The target was a glutathione peroxidase-like protein from the beetle Atheta coriaria, possibly a single domain of it.

Target sequence: MSQRVTRSAAAAGGKKPTLELPMEAKKVSKPKKTPTAKATKKAEETQKTAAIPENGDKAADDSIYAFTANDIKGTPVSLDKYKGHVCIIVNVASRCGHTKINYQQLVDLYEKYADDKGLKILAFPCNQFGAQEPGTPEAICKFVEKYNVKFDMFEKINVNGPNAHPLYKFLSSKLPDPKGKGDKIKWNFTKFIIDVDGKPVERFTPATKPITLVETLNKYW

Starting binder, a 66-residue helical miniprotein: LDLLLTEEELERMSLRELRRHMRRLIAAHRATRSDEVRYALDEAAYLTAEAEDQAEREEAARRRHQ

Predicted starting complex, target first:
């Protein structure tokens, strides 16, 4: 039903980061050349929209399925495992004033919609905003256990700057700030909605409470 | 009291007003340790970062038009 194969649980086995590895990391091929959604004329494999790919910019992807990210245990996960699922991708922090409400409501969304609608939530710890995620993977896993997180926790990454993870460079380029204020991620808990074909379709500010995303999610399942 | 403003009210503030508001929230948090005040502080910090980024972009654009 849901991705069950991923970390359906907040913690596992004692002190190790217990969020399970997203399974089937080898997964099917990446969606290549997904026809242009519209974000940009990316569908024509023009290099501009996916200028990040190292392999000589051959095929530009317009979906998250071309990317790999390490889970919180450091194990590589191909994001094509999320094919067919509407996803929320969110950068998180444990020491932000918004942390409690975001984790509570993300957990509530996952509990309600993971089995029923196949919802996936991909959470990426990031320390770039106020230094509010300083901990090790082990500390982060212990922190999320108190919220009973069952969705997918990834390793801590950068989301802005030259060392930003390629996934976030892609997301920012596809969905710039809706007020034309550039493409940078502005704070902890910026949310992206990904459709069932892996395409980023909407971006929400840190102030958007997760429970309010249901209206948007209903457009895509 | 004007400490717990709505997101819309914060969005209307200038950068200078946001920085002043943040100082008030920092002082209030020290005094109360309130979760509501901490939430408001990080919301103001987000909007301050946004306003600072916008100001930098506007300045860069002006230099391009010399």
């Amino acid at each position: 039903m849901s991705q069950r194969v991923t970390r359906s649980a907040a913690a596992a086995g004692g002190k190790k980061p217990t969020l399970e590895l997203p399974m089937e990391a080898k997964k099917v091929s990446k969606p290549k050349k997904t026809p242009t959604a519209k974000a940009t004329k990316k569908a024509e494999e023009t290099q501009k929209t996916a200028a990040i790919p190292e392999n000589g910019d051959k095929a530009a992807d317009d979906s998250i399925y071309a990317f790999t990210a390490n889970d919180i245990k450091g194990t590589p996960v191909s994001l094509d495992k999320y094919k067919g699922h509407v996803c929320i991708i969110v950068n998180v922090a444990s020491r932000c004033g918004h942390t409690k409400i975001n984790y509570q409501q993300l957990v509530d969304l996952y509990e309600k919609y993971a089995d029923d609608k196949g919802l996936k939530i991909l959470a990426f710890p990031c320390n770039q905003f106020g230094a509010q995620e300083p901990g090790t993977p082990e500390a982060i896993c212990k922190f999320v256990e108190k919220y009973n997180v069952k969705f997918d926790m990834f390793e801590k990454i950068n989301v802005n700057g030259p060392n930003a993870h390629p996934l976030y460079k892609f997301l920012s380029s596809k969905l710039p700030d809706p007020k034309g204020k550039g493409d940078k991620i502005k704070w902890n808990f910026t949310k992206f909605i990904i459709d069932v074909d892996g395409k980023p379709v909407e971006r929400f500010t840190p102030a958007t409470k997760p429970i309010t995303l249901v209206e948007t999610l209903n457009k895509y399942w | 009291l004007d400490l717990l403003l709505t997101e819309e009210e914060l969005e209307r503030m200038s950068l200078r007003e946001l920085r002043r508001h943040m100082r008030r929230l920092i002082a209030a948090h020290r005094a109360t340790r309130s979760d509501e005040v901490r939430y408001a502080l990080d919301e103001a910090a987000y909007l301050t970062a946004e306003a600072e980024d916008q100001a930098e972009r506007e300045e860069a654009a002006r230099r391009r038009h010399q």

The site was mostly loops, including target residues R95 to G97, F129 to Q132, D177 to W187 and T205 to A207, plus the helical H98. The binder faced it with its third helix. All structures and outcomes here were predicted by a model, and none was measured. Mutated positions always belong to the binder.

The first design changed I to L at position 26, which had no lasting target contact, and A to N at position 49, which rested on target W187. The modelled interaction got stronger, and this became the parent sequence. In a shifted pose, N49 kept the W187 contact and hydrogen-bonded to the backbone of target K186. That bond plausibly helped, though neither mutation was tested alone.

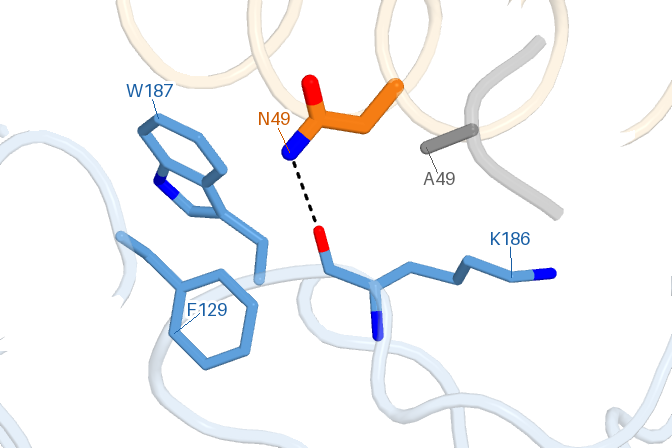
A to N at position 49 beside target F129, K186 and W187, with the old side chain gray, the new one orange and target residues blue. The close-ups each come from a single predicted structure, whose polar contacts are dashed; the discussion ignores those that don't recur across predictions.

Next came N to A at position 49, D to E at position 53 and R to D at position 57. N49 had bonded to target K186, D53 had leaned on that lysine, and R57 had bonded to the backbone of target K181. The set was predicted to weaken binding and was dropped. No reliable pose emerged, and losing the backbone bonds was one possible cause.

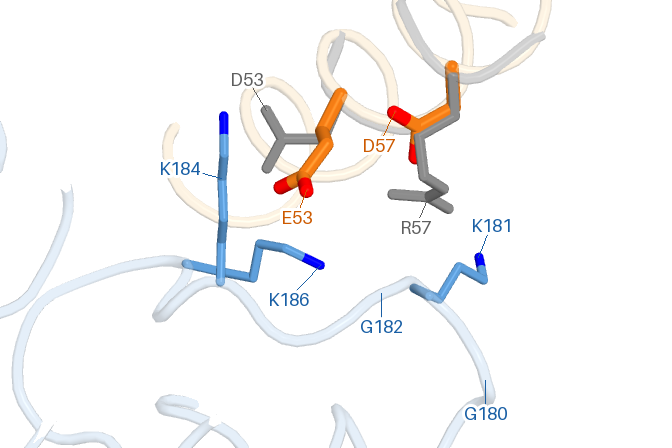
D to E at position 53 and R to D at position 57, overlaid on the earlier pose near target K181, K184 and K186.

A single mutation, D to R at position 42, replaced an aspartate that touched target C96 and hydrogen-bonded to Q132 and the G97 backbone. The modelled interface deteriorated sharply, and D42 stayed. The binder could not be placed with confidence, suggesting that a long cation could not stand in for this short hydrogen-bond acceptor.

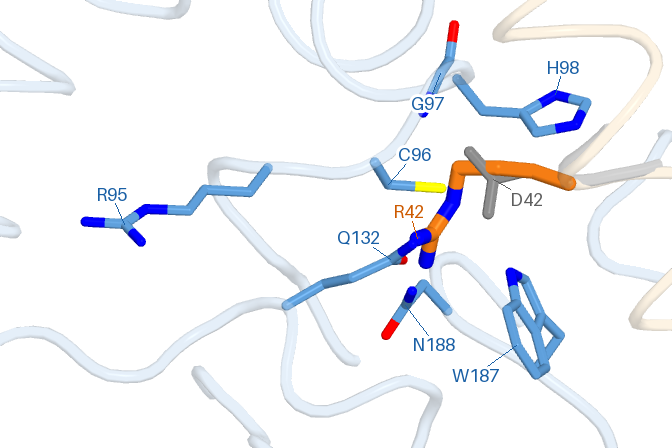
D to R at position 42, overlaid on the earlier pose among target C96, G97, Q132 and W187.

Changing E to A at position 7 removed a first-helix glutamate paired with target K179. Predicted binding was essentially unchanged, and the parent sequence stood. A7 made no lasting contact, and the pose shifted, costing binder Y39 its backbone bond to target H98. The salt bridge appeared dispensable.

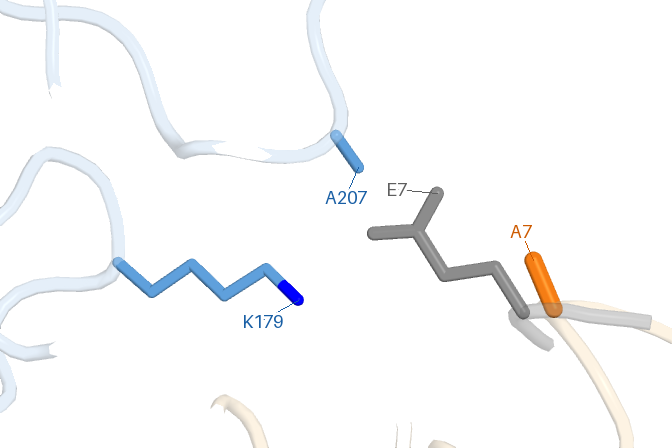
E to A at position 7, with target K179 and A207.

Another design combined L to M at position 1, H to Y at position 29 and H to G at position 65, none of which had steadily touched the target. These mutations were expected to hurt and were discarded. The new residues also stayed off the target. The pose moved and the Y39 bond to H98 disappeared, but that loss had just been tolerated, so the contacts left the result unexplained.

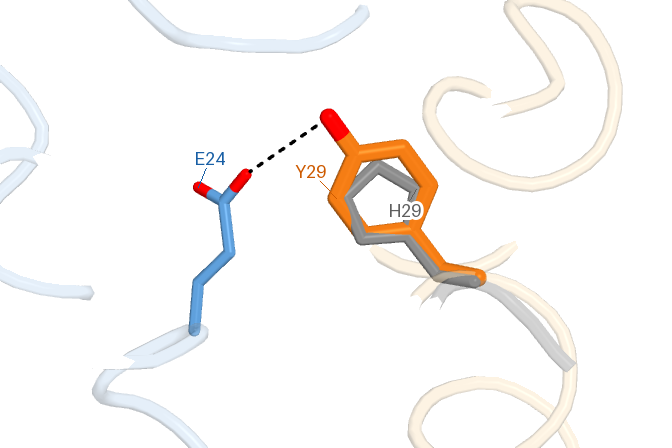
H to Y at position 29 with target E24, the old binder overlaid on the new pose.

H to Y at position 29 was then joined by R to L at position 38 and T to V at position 48. Only R38 had engaged the target, bonding to the R95 backbone and lying against G97. The modelled interface improved, and all three were kept. L38 covered target C96 and G97, while in the shifted pose binder D42 gained a hydrogen bond to W187. Nonpolar packing and the new bond may have outweighed the loss of the E7 salt bridge and of backbone bonds from R38, Y39 and R57.

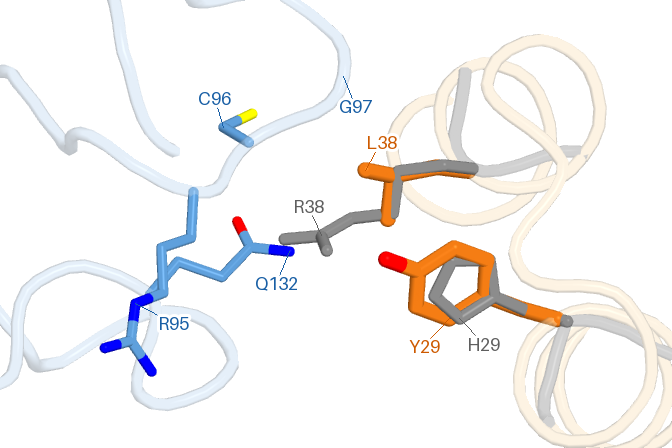
R to L at position 38 and H to Y at position 29 with target R95, C96, G97 and Q132, the old binder overlaid on the new pose.

L to Y at position 41 altered a third-helix residue with no stable target contact. It was predicted to strengthen binding and entered the parent sequence. Y41 grazed target G130, Q132 and W187, although binder E50 lost a salt bridge to K181. The longer aromatic side chain probably reached surface that leucine could not.

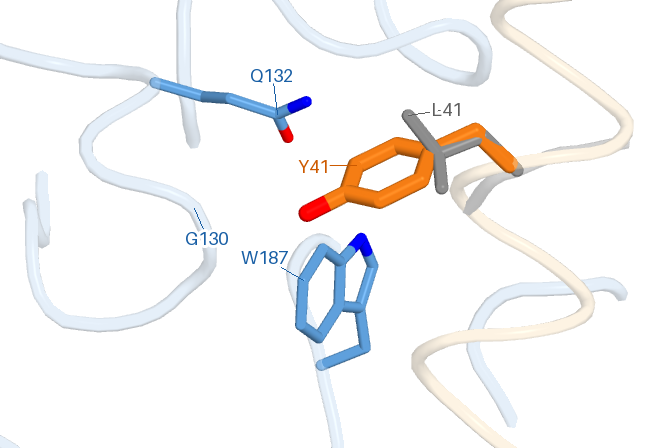
L to Y at position 41, with target G130, Q132 and W187.

The following design paired Y to F at position 39 with D to Y at position 42. Y39 had lain against target G97 and H98, and D42 had bonded to G97, Q132 and W187. The modelled interaction got much weaker, and neither was retained. No dependable pose was found. Given the arginine result, replacing D42 with a bulky ring was the likelier cause.

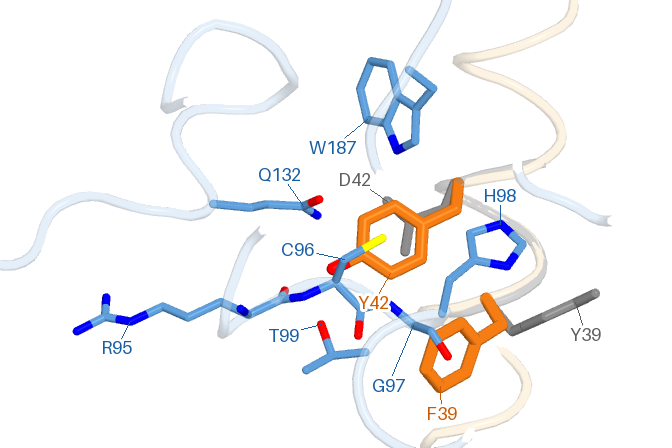
D to Y at position 42 and Y to F at position 39, overlaid on the earlier pose near target G97, H98, Q132 and W187.

D to E at position 35, which lacked steady contacts, came with A to G at position 45, which sat on target W187. The pair was expected to help and was carried forward. G45 only brushed K186 and W187, but the pose shifted and M22, on the binder's second helix, now met W187. Removing a methyl group may have made room for the tryptophan, though E35 could also have contributed from outside the interface.

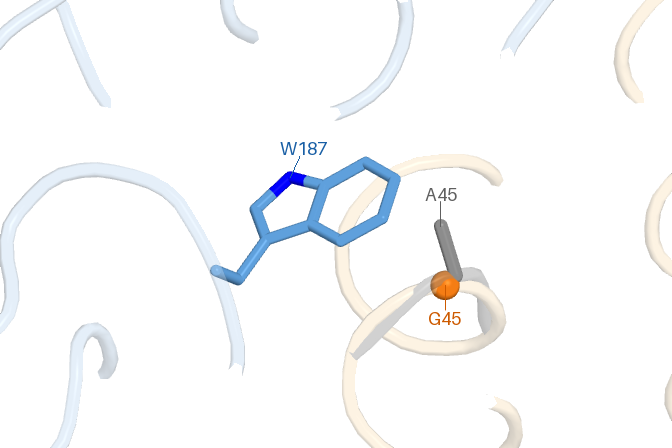
A to G at position 45 with target W187, the old binder overlaid on the new pose.

Then came M to H at position 22, L to Q at position 47 and E to S at position 50. M22 had touched target W187, L47 had no regular partner, and E50 had lain against K181 and K186, close to the acidic D177. Predicted binding strengthened, giving a new parent sequence. H22 stayed on W187 and S50 on K181, and as the pose adjusted, binder E7 recovered its salt bridge while Y46 left W187. Relief of repulsion from D177 was a plausible but unisolated reason.

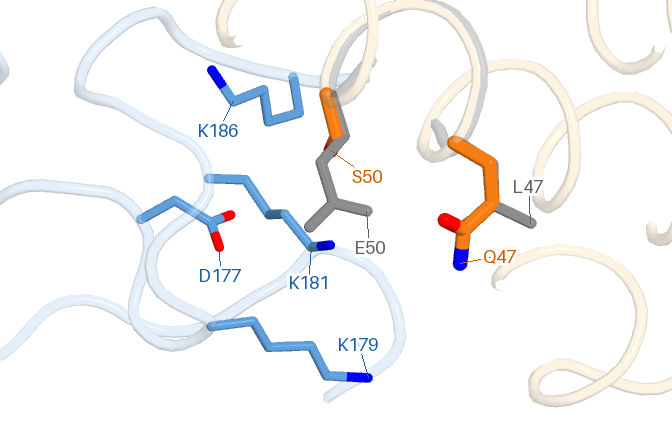
E to S at position 50 and L to Q at position 47, with target D177, K179, K181 and K186.

D to S at position 42, D to N at position 53 and Q to K at position 54 were tried together. D42 had held its hydrogen bonds, D53 had paired with target K186 and bonded to the D183 and K184 backbone, and Q54 had skimmed G180. The modelled interface deteriorated badly, and the design was set aside. Its placement was uncertain. Removing well-connected carboxylates while adding a lysine likely suited this lysine-rich site poorly.

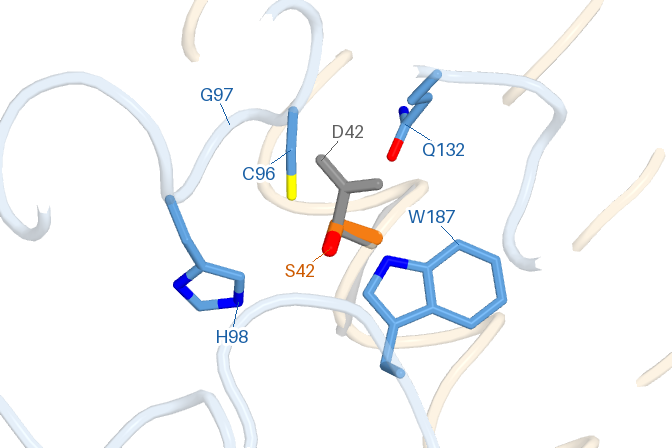
D to S at position 42, overlaid on the earlier pose among target C96, G97, Q132 and W187.

E to M at position 7 and N to I at position 49 replaced the partners of target K179 and the K186 backbone, respectively. They were predicted to weaken binding greatly and were not adopted. The model settled on no trustworthy pose. Since E7 had earlier seemed expendable, suspicion fell on isoleucine, whose side chain cannot hydrogen-bond.

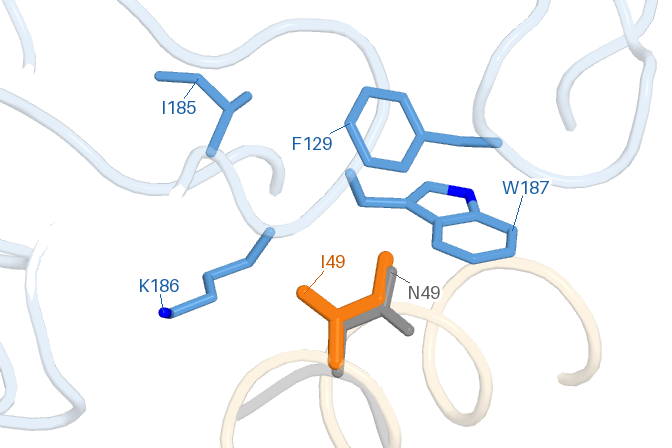
N to I at position 49, overlaid on the earlier pose near target F129, I185, K186 and W187.

H to V at position 22 and G to L at position 45 both altered neighbors of target W187. The modelled interaction got far weaker, so the parent sequence remained. L45 and Y46 met W187 in a shifted pose, but V22, Y41 and N49 no longer packed against it. Leucine may have crowded the others out, although the loss of histidine could also have mattered.

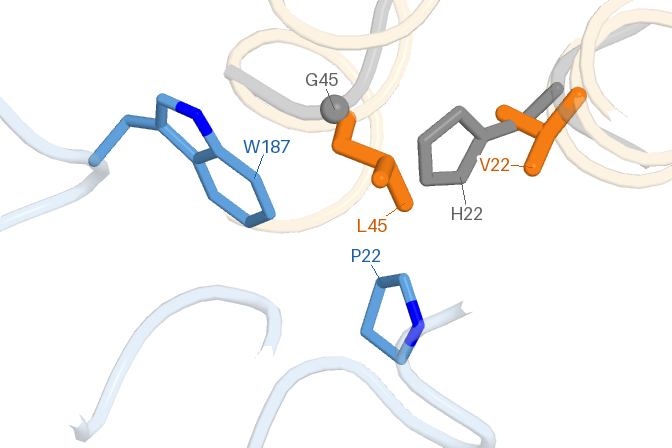
G to L at position 45 and H to V at position 22 with target P22 and W187, the old binder overlaid on the new pose.

D to S at position 42 was also tried with G to Y at position 45, changing the partner of target G97, Q132 and W187 and the glycine beside that tryptophan. This was expected to hurt severely and was abandoned. No convincing pose formed. Either the lost hydrogen bonds or the added bulk could have been responsible.

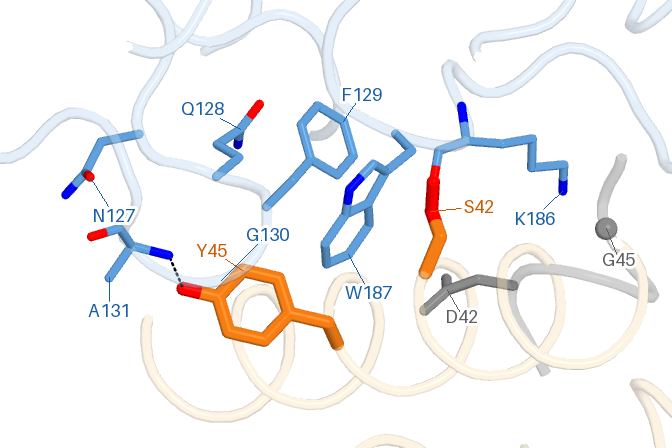
D to S at position 42 and G to Y at position 45, with target F129, G130, K186 and W187.

E to D at position 7 shortened the partner of target K179, while Y to N at position 41 removed a ring resting on G130 and W187. The modelled interface deteriorated, and both were left behind. D7 lost its contact, and N41 only grazed Q132. The missing ring probably mattered more, given the earlier single mutations at these positions.

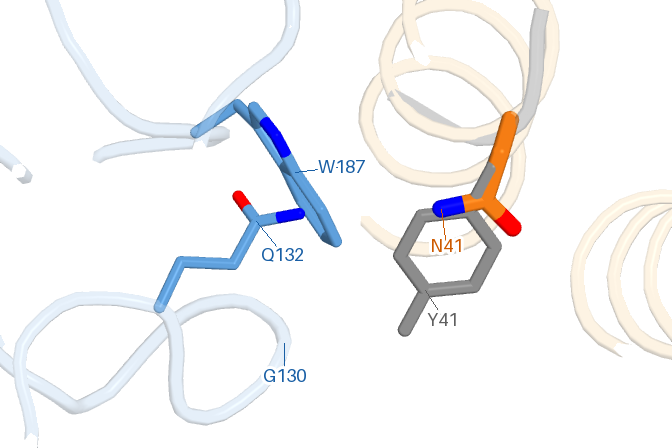
Y to N at position 41, with target G130, Q132 and W187.

Q to V at position 54 replaced a residue in faint contact with target G180. Predicted binding stayed about level, and the parent sequence was kept. V54 rested on K181, and a shift let binder E11 pair with that lysine, so extra contacts here apparently offered little net gain.

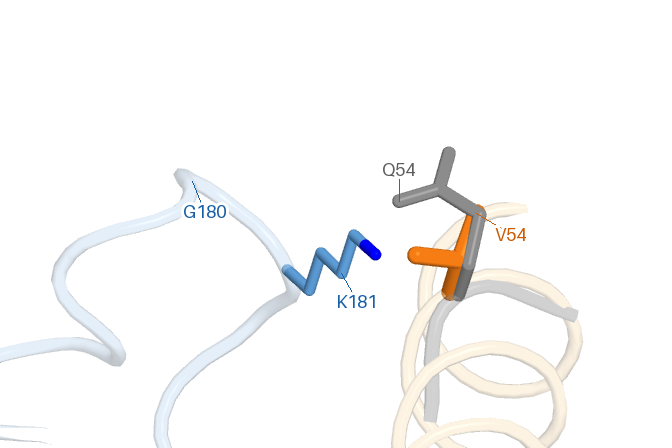
Q to V at position 54, with target G180 and K181.

The best design was the one that introduced H22, Q47 and S50, on top of L26, Y29, E35, L38, Y41, G45, V48 and N49. Its interface was modelled with confidence, and it was predicted to bind far better than the starting design.

Final sequence: LDLLLTEEELERMSLRELRRHHRRLLAAYRATRSEEVLYAYDEAGYQVNSAEDQAEREEAARRRHQ

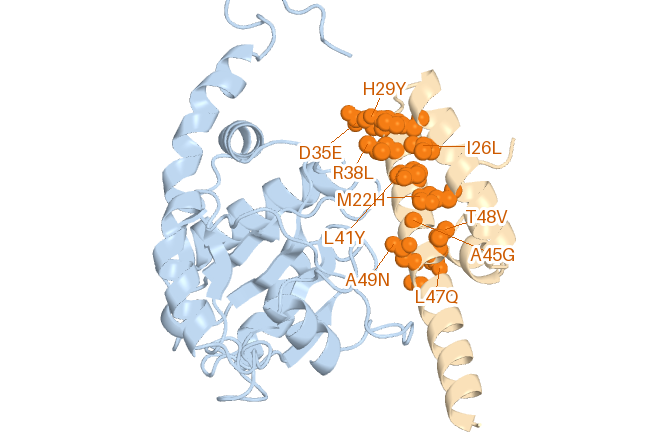
The final complex, with the target pale blue, the binder pale orange and side chains that differ from the start as orange spheres.

Overall, the predictions favored a binder built around target W187, with a short acid at position 42 bonding to G97, Q132 and W187, an aromatic ring at 41, minimal bulk at 45 and an asparagine at 49 reaching the K186 backbone. Less directly supported were leucine at 38 over C96 and G97, histidine at 22 against W187, a small neutral residue at 50 and aspartate at 53 facing K186. Binder Y39 on H98 and Y46 on K186, T205 and P206 completed the interface, though neither was tested alone. The predictions argued against replacing D42 and, from combined mutations only, against enlarging position 45 or removing the amide at 49. Peripheral contacts from positions 7 and 54 appeared to matter little.